Q: A tyrosine lies among leucines on a helical face of the exodeoxyribonuclease 7 small subunit from a Caldilineaceae bacterium. That is our target: MSKTEDVPQADLIADLTYEAALARLEELLNELETGDLPLDDALTRYEEGVMLAARCERLLEEAALRVRRWQGDEAPADFADWE

The starting minibinder is: NREINRARIILAIRVAILPAIIIILIANDRFAGIDSEEAEEEERRIVEAAEEAAERAFEEAEEAAEPGDEELLEEIEAIRRRFRRFRRRMRRRR

Structure prediction before any mutation:
Amino acid sequence: MSKTEDVPQADLIADLTYEAALARLEELLNELETGDLPLDDALTRYEEGVMLAARCERLLEEAALRVRRWQGDEAPADFADWE
Amino acid sequence: NREINRARIILAIRVAILPAIIIILIANDRFAGIDSEEAEEEERRIVEAAEEAAERAFEEAEEAAEPGDEELLEEIEAIRRRFRRFRRRMRRRR
């Protein structure tokens, strides 16, 4: 029972669209740039920011690969993660 | 695609400044309340290295932007101004 209710932060981020992940990354940067967070809170936000950036990079890379496939005769895939 | 390239440029800046911000915050916390010339010099060196890395990323983004893309250049500058404001704020806390 004690392990079943923790949804890892990575799982929550993995479902975000590009726009949502980017908006949250901006929010985290704003919080960090204010500079008044306790260091532990700043480190937690940094770790989330790293995951958000990685999500954004993956989505951009997937979009770039799909553009290359259009040159190779493949129909566009669903870009639902792009909002 | 142009939209993907613009997004890559802006994301690269955010990816680069994120560690710079946290390095500066860690240094500020680590050296807080320590009144020695050695600690102040070490903090300055760490902070300046992080600043330099961030400024390099801003310059690379400006070079990657298409000539005449004023909206992208203005977005890059806005991010740079916020980072510099953060830096000035952290210096005043010393």

How do they meet?

A: Binder helix 1 lies along that face, past the target's Tyr46, while helix 3 reaches target Glu26, Glu33 and Thr34. Every structure here is computed, and every verdict on binding comes from a prediction rather than a measurement.

Q: The first round puts histidine in place of the binder's Asn5, threonine for Ile17, valine for Ile21 and glutamate for Arg56. What happens?

A: Predicted affinity is higher, so this becomes the baseline. In helix 1, Val21 still covers target Leu32 and Glu33, while Thr17 eases off target Leu29. The other two make no lasting contact. Smaller side chains may let the helix settle, since binder Leu25 now reaches target Leu32, but no substitution is isolated.

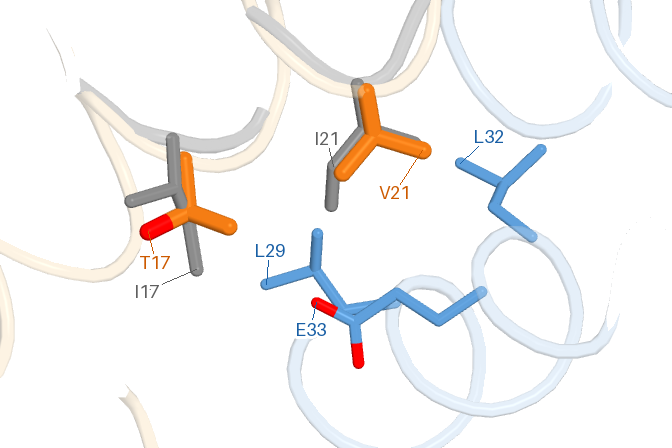
Binder positions 17 and 21 near target Leu29, Leu32 and Glu33, with old side chains gray, new ones orange and target residues blue. Here and below, any dashes link polar atoms that lie close in one sampled model; the discussion ignores those that don't recur across predictions.

Q: Alanine in place of Asp29, with phenylalanine for Arg89?

A: Computed binding goes down sharply. Asp29 in helix 1 rested on target Leu39, and Arg89 in helix 3 hydrogen-bonded to the target backbone at Glu33 and Thr34. Phenylalanine's ring cannot supply those bonds, but no reliable placement emerges to show what is responsible.

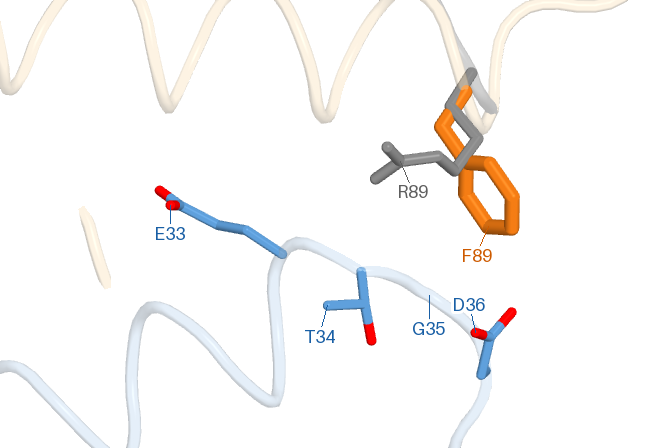
Phenylalanine 89, overlaid on the earlier pose, near target Glu33 and Thr34.

Q: Methionine in place of both Leu11 and Asp29, valine for Leu18 and lysine for Phe83?

A: This is far inferior by the score. Leu11 lay against target Cys56, Glu57 and Leu60, and Leu18 against target Leu29, Tyr46, Gly49 and Val50. Disturbing both helix 1 leucines may be costly, though the binder's position is too uncertain to tell.

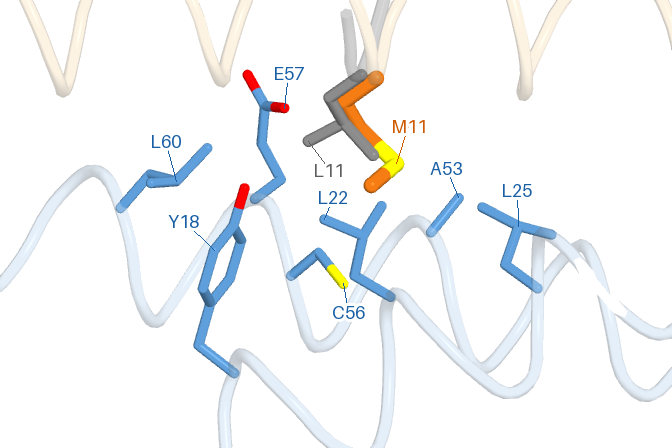
Methionine 11 near target Cys56, Glu57 and Leu60.

Q: Phenylalanine in place of Leu11, with arginine for Phe83?

A: The predicted effect is strongly negative. The ring gains target Ala53 but leaves Leu60, which binder Ala7 also loses, suggesting that its bulk displaces the start of helix 1. Position 83, in helix 3, only grazes target Glu33 either way.

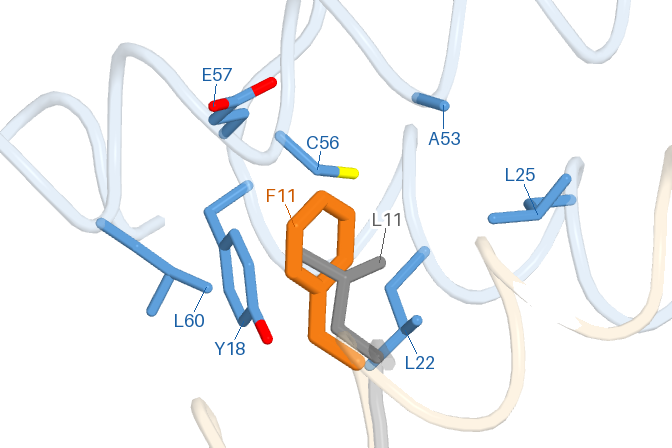
Phenylalanine 11 near target Ala53, Cys56 and Leu60.

Q: Tryptophan in place of Ala7, valine for Leu11, isoleucine for Leu25 and lysine for Arg89?

A: Predicted affinity is essentially unchanged, and the baseline stays. Trp7 keeps alanine's partners, target Tyr18 and Leu60, while Val11 trades target Glu57 for Tyr18. Lys89 retains a backbone bond to target Thr34 and pairs with Asp36. Gains and losses may cancel.

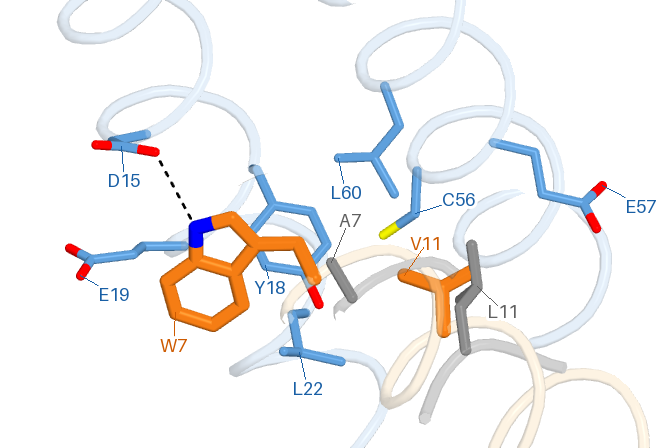
Tryptophan 7 and valine 11 near target Tyr18, Cys56 and Leu60.

Q: Valine in place of Leu18, and alanine for Pro19?

A: The pair is computed to be very unfavorable. Valine keeps target Leu29 and Tyr46 but loses Gly49 and Val50, while position 19 still just brushes Tyr46. Leucine's extra length probably fills the space over the glycine.

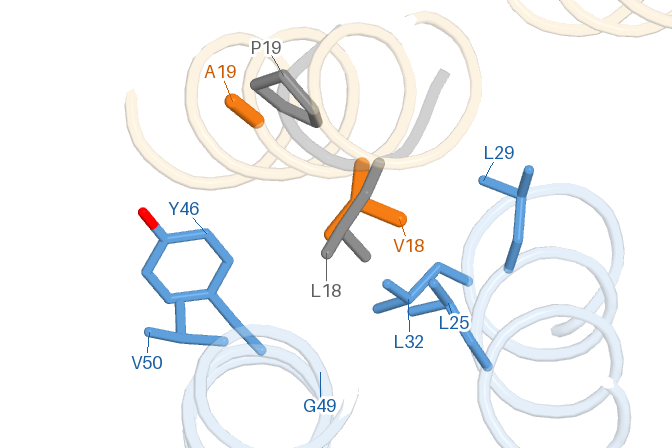
Valine 18 and alanine 19 near target Tyr46, Gly49 and Val50.

Q: Leucine in place of Ile10, and arginine for Glu40?

A: Computed binding goes up, and both carry forward. Neither position, in helices 1 and 2 respectively, holds a target contact, so the effect looks indirect. Binder Arg14 gains target Leu22, and binder Arg82 forms a salt bridge with target Glu33.

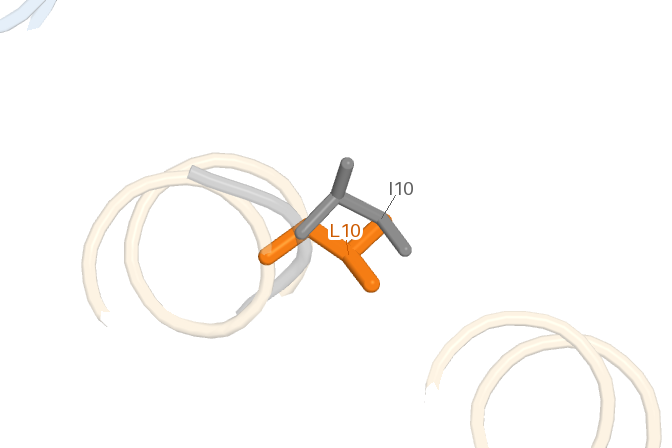
Leucine 10, with no target residue close enough to draw.

Q: Lysine in place of Leu11, and arginine for Asp29?

A: Predicted affinity is much lower. The old residues touched target Cys56, Glu57 and Leu39, and the variant has no dependable pose. Positive charge may be unwelcome on these partly nonpolar patches, despite the nearby glutamate.

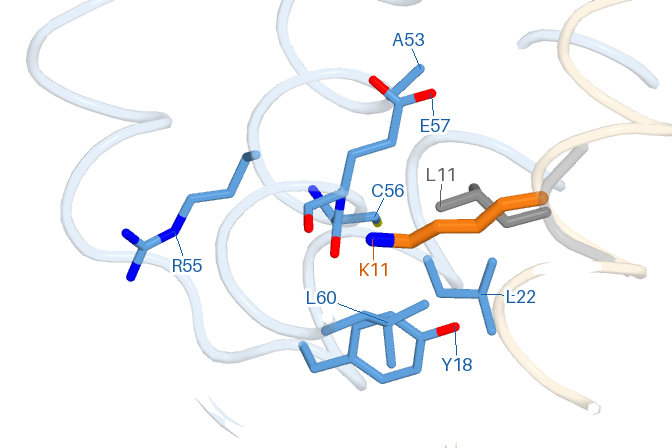
Lysine 11, overlaid on the earlier pose, near target Cys56, Glu57 and Leu60.

Q: Threonine in place of Ile4, and methionine for Phe83?

A: The predicted effect is negative. Early in helix 1, Ile4 covered target Ala63 and Ala64, whereas threonine meets target Trp82 instead. Met83 loses a marginal touch on target Glu33. The alanines plausibly prefer a fully nonpolar partner.

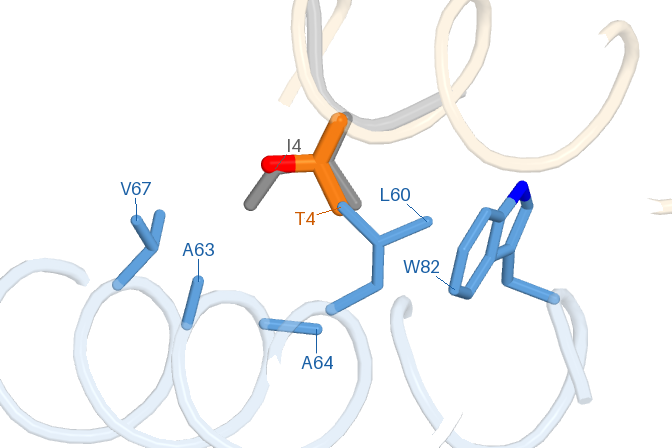
Threonine 4 near target Ala63, Ala64 and Trp82.

Q: Lysine in place of Val21, and tyrosine for Arg93?

A: Computed binding goes down steeply. Lysine forms a salt bridge with target Glu33 but gives up Leu32. At the end of helix 3, tyrosine loses arginine's bonds to target Asp36 and the Gly35 backbone. One new charge pair apparently cannot repay those losses.

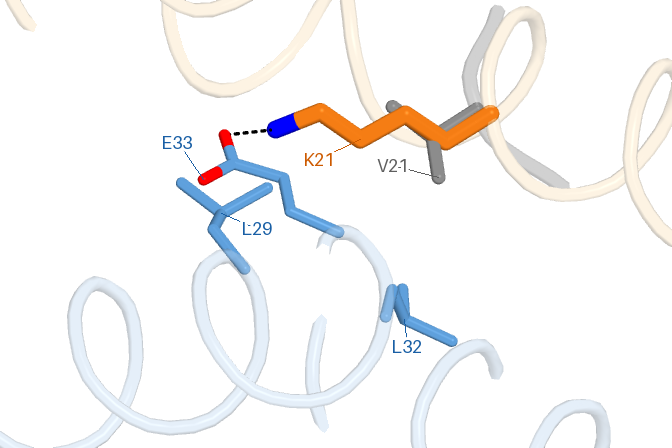
Lysine 21 near target Leu32 and Glu33.

Q: Leucine in place of Ile9, and tryptophan for Arg89?

A: The score is about level, so neither is kept. Position 9 stays clear of the target. Tryptophan retains the backbone bond to target Thr34 but not Glu33, whose bond with binder Phe83 may compensate. Like lysine, tryptophan can donate a hydrogen bond.

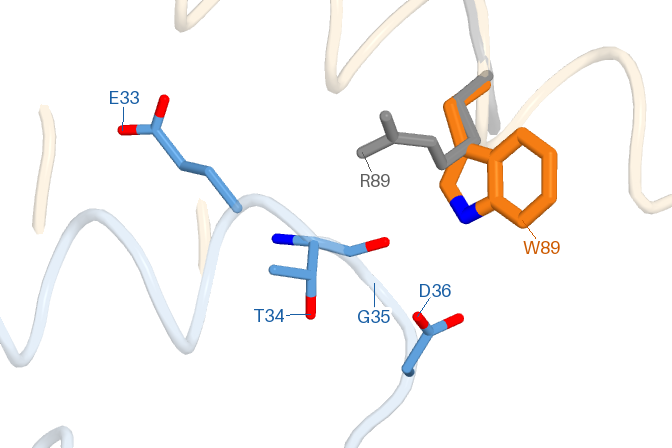
Tryptophan 89 near target Glu33, Thr34 and Gly35.

Q: Tyrosine in place of Val21, and isoleucine for Leu25?

A: That variant is inferior by the score. Tyrosine adds target Leu29 and a hydrogen bond to Glu33, and isoleucine adds target Ala42. Both keep target Leu32, so the contacts do not explain the decline.

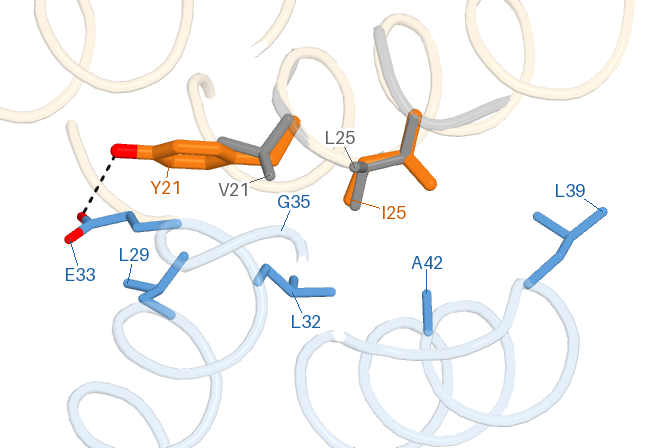
Tyrosine 21 and isoleucine 25 near target Leu32, Glu33 and Ala42.

Q: Proline in place of Ala7, leucine for Arg14, isoleucine for Arg82 and phenylalanine for Arg89?

A: The set is computed to be highly unfavorable, and no trustworthy pose results. Arg14 lay across target Leu22, Leu25 and Leu29 and paired with Glu26, while Arg82 bridged target Glu26 and Glu33. Those salt bridges become impossible, and proline may also distort helix 1.

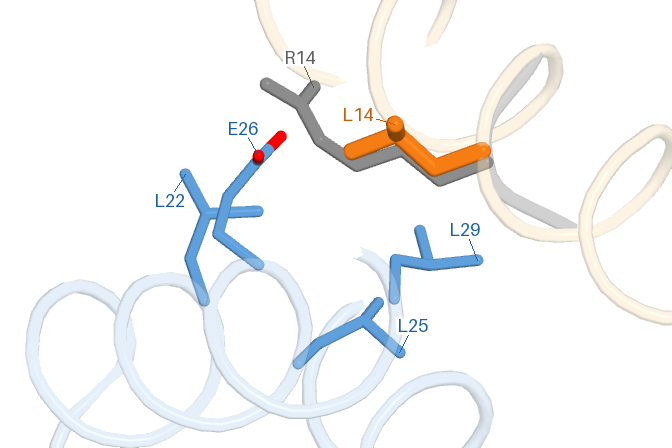
Leucine 14, overlaid on the earlier pose, near target Leu22, Leu25, Glu26 and Leu29.

Q: Valine in place of Pro19, and glycine for Leu72?

A: The predicted effect is positive, making this the new baseline. Val19 skims target Tyr46 as proline did, and position 72 in helix 3 stays off the interface. Binder Leu11 gains target Ala53. Restoring a backbone hydrogen bond within helix 1 could help, though glycine's share is unknown.

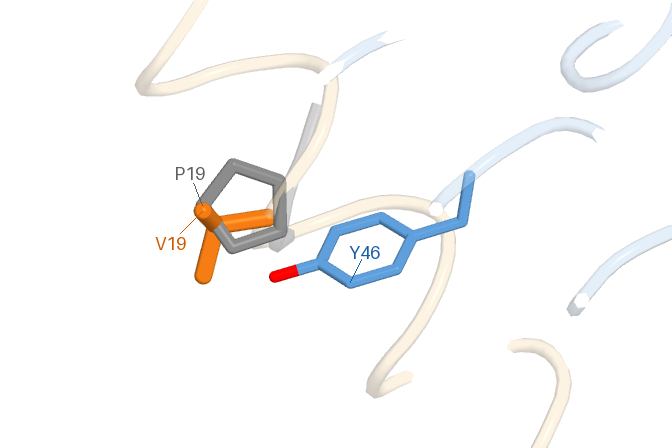
Valine 19 beside target Tyr46.

Q: Tyrosine in place of both Leu11 and Phe83, histidine for Leu25 and alanine for Asp29?

A: Predicted affinity is lower. Tyr11 loses target Cys56, and binder Arg8 loses target Leu60, perhaps through crowding. Ala29 keeps target Leu39. His25 and Tyr83 add hydrogen bonds at target Leu32 and Glu33, apparently without making up the difference.

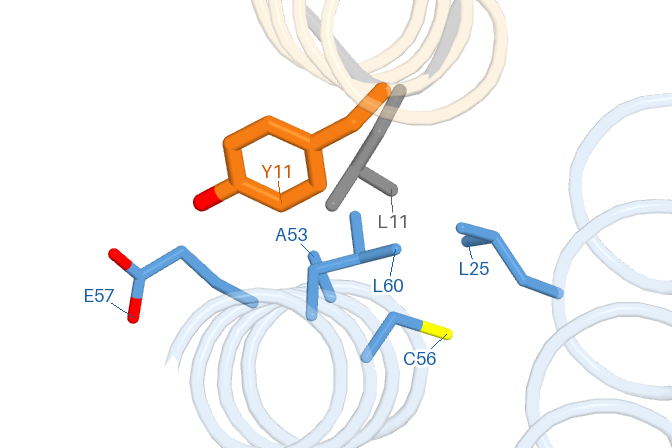
Tyrosine 11 near target Ala53, Cys56 and Glu57.

Q: Glutamine in place of Asn1, tyrosine for Arg8, valine for Leu11 and methionine for Asp29?

A: Computed binding goes down a long way. Val11 keeps only target Cys56, and the terminal Gln1 loosens from target Val67. Tyr8 and Met29 retain target Leu60 and Leu39. Valine was tolerated alongside Trp7, so its smaller size may matter only in some surroundings.

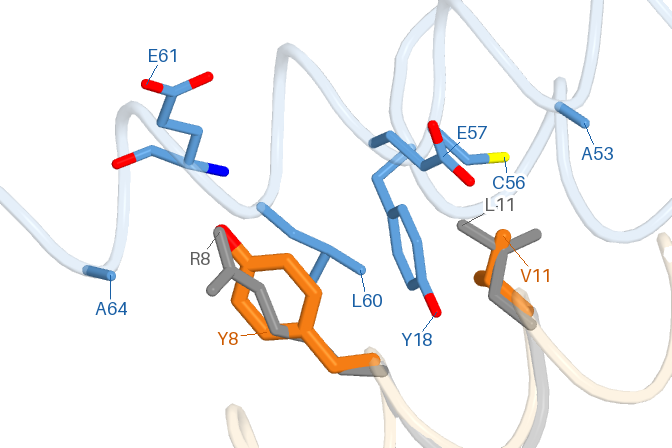
Tyrosine 8 and valine 11 near target Cys56, Glu57 and Leu60.

Q: Which design comes out best?

A: The one combining His5, Leu10, Thr17, Val19, Val21, Arg40, Glu56 and Gly72. It is far superior to the start by the score, with a confidently predicted interface: NREIHRARILLAIRVATLVAVIIILIANDRFAGIDSEEAREEERRIVEAAEEAAEEAFEEAEEAAEPGDEEGLEEIEAIRRRFRRFRRRMRRRR

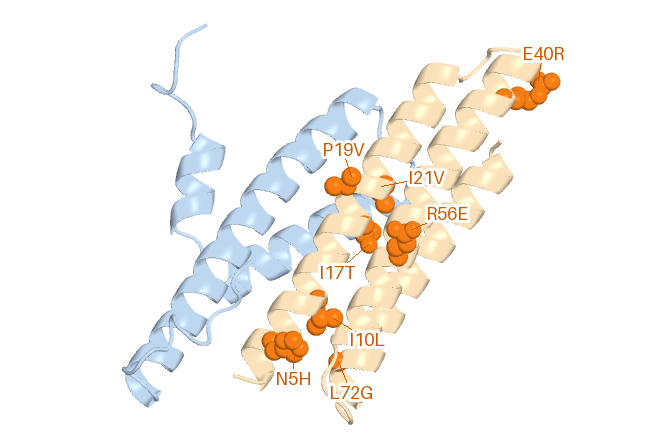
The final complex, target pale blue and binder pale orange, with changed side chains as orange spheres.

Q: What does this target want from a binder?

A: The predictions favor a nonpolar stripe along binder helix 1: Ile4 on target Ala63 and Ala64, Leu11 on Cys56, Leu18 over Gly49 and Val50, compact Val21 on Leu32, and Ile22 on Tyr46. Beside it, they favor binder arginines at 14, 82 and 93 facing target Glu26, Glu33 and Asp36, and a hydrogen-bond donor at 89.

They disfavor rings or charge at binder position 11, a shorter side chain at 18, long ones at 21, and replacing Asp29. Since substitutions always came in groups, each preference remains an inference.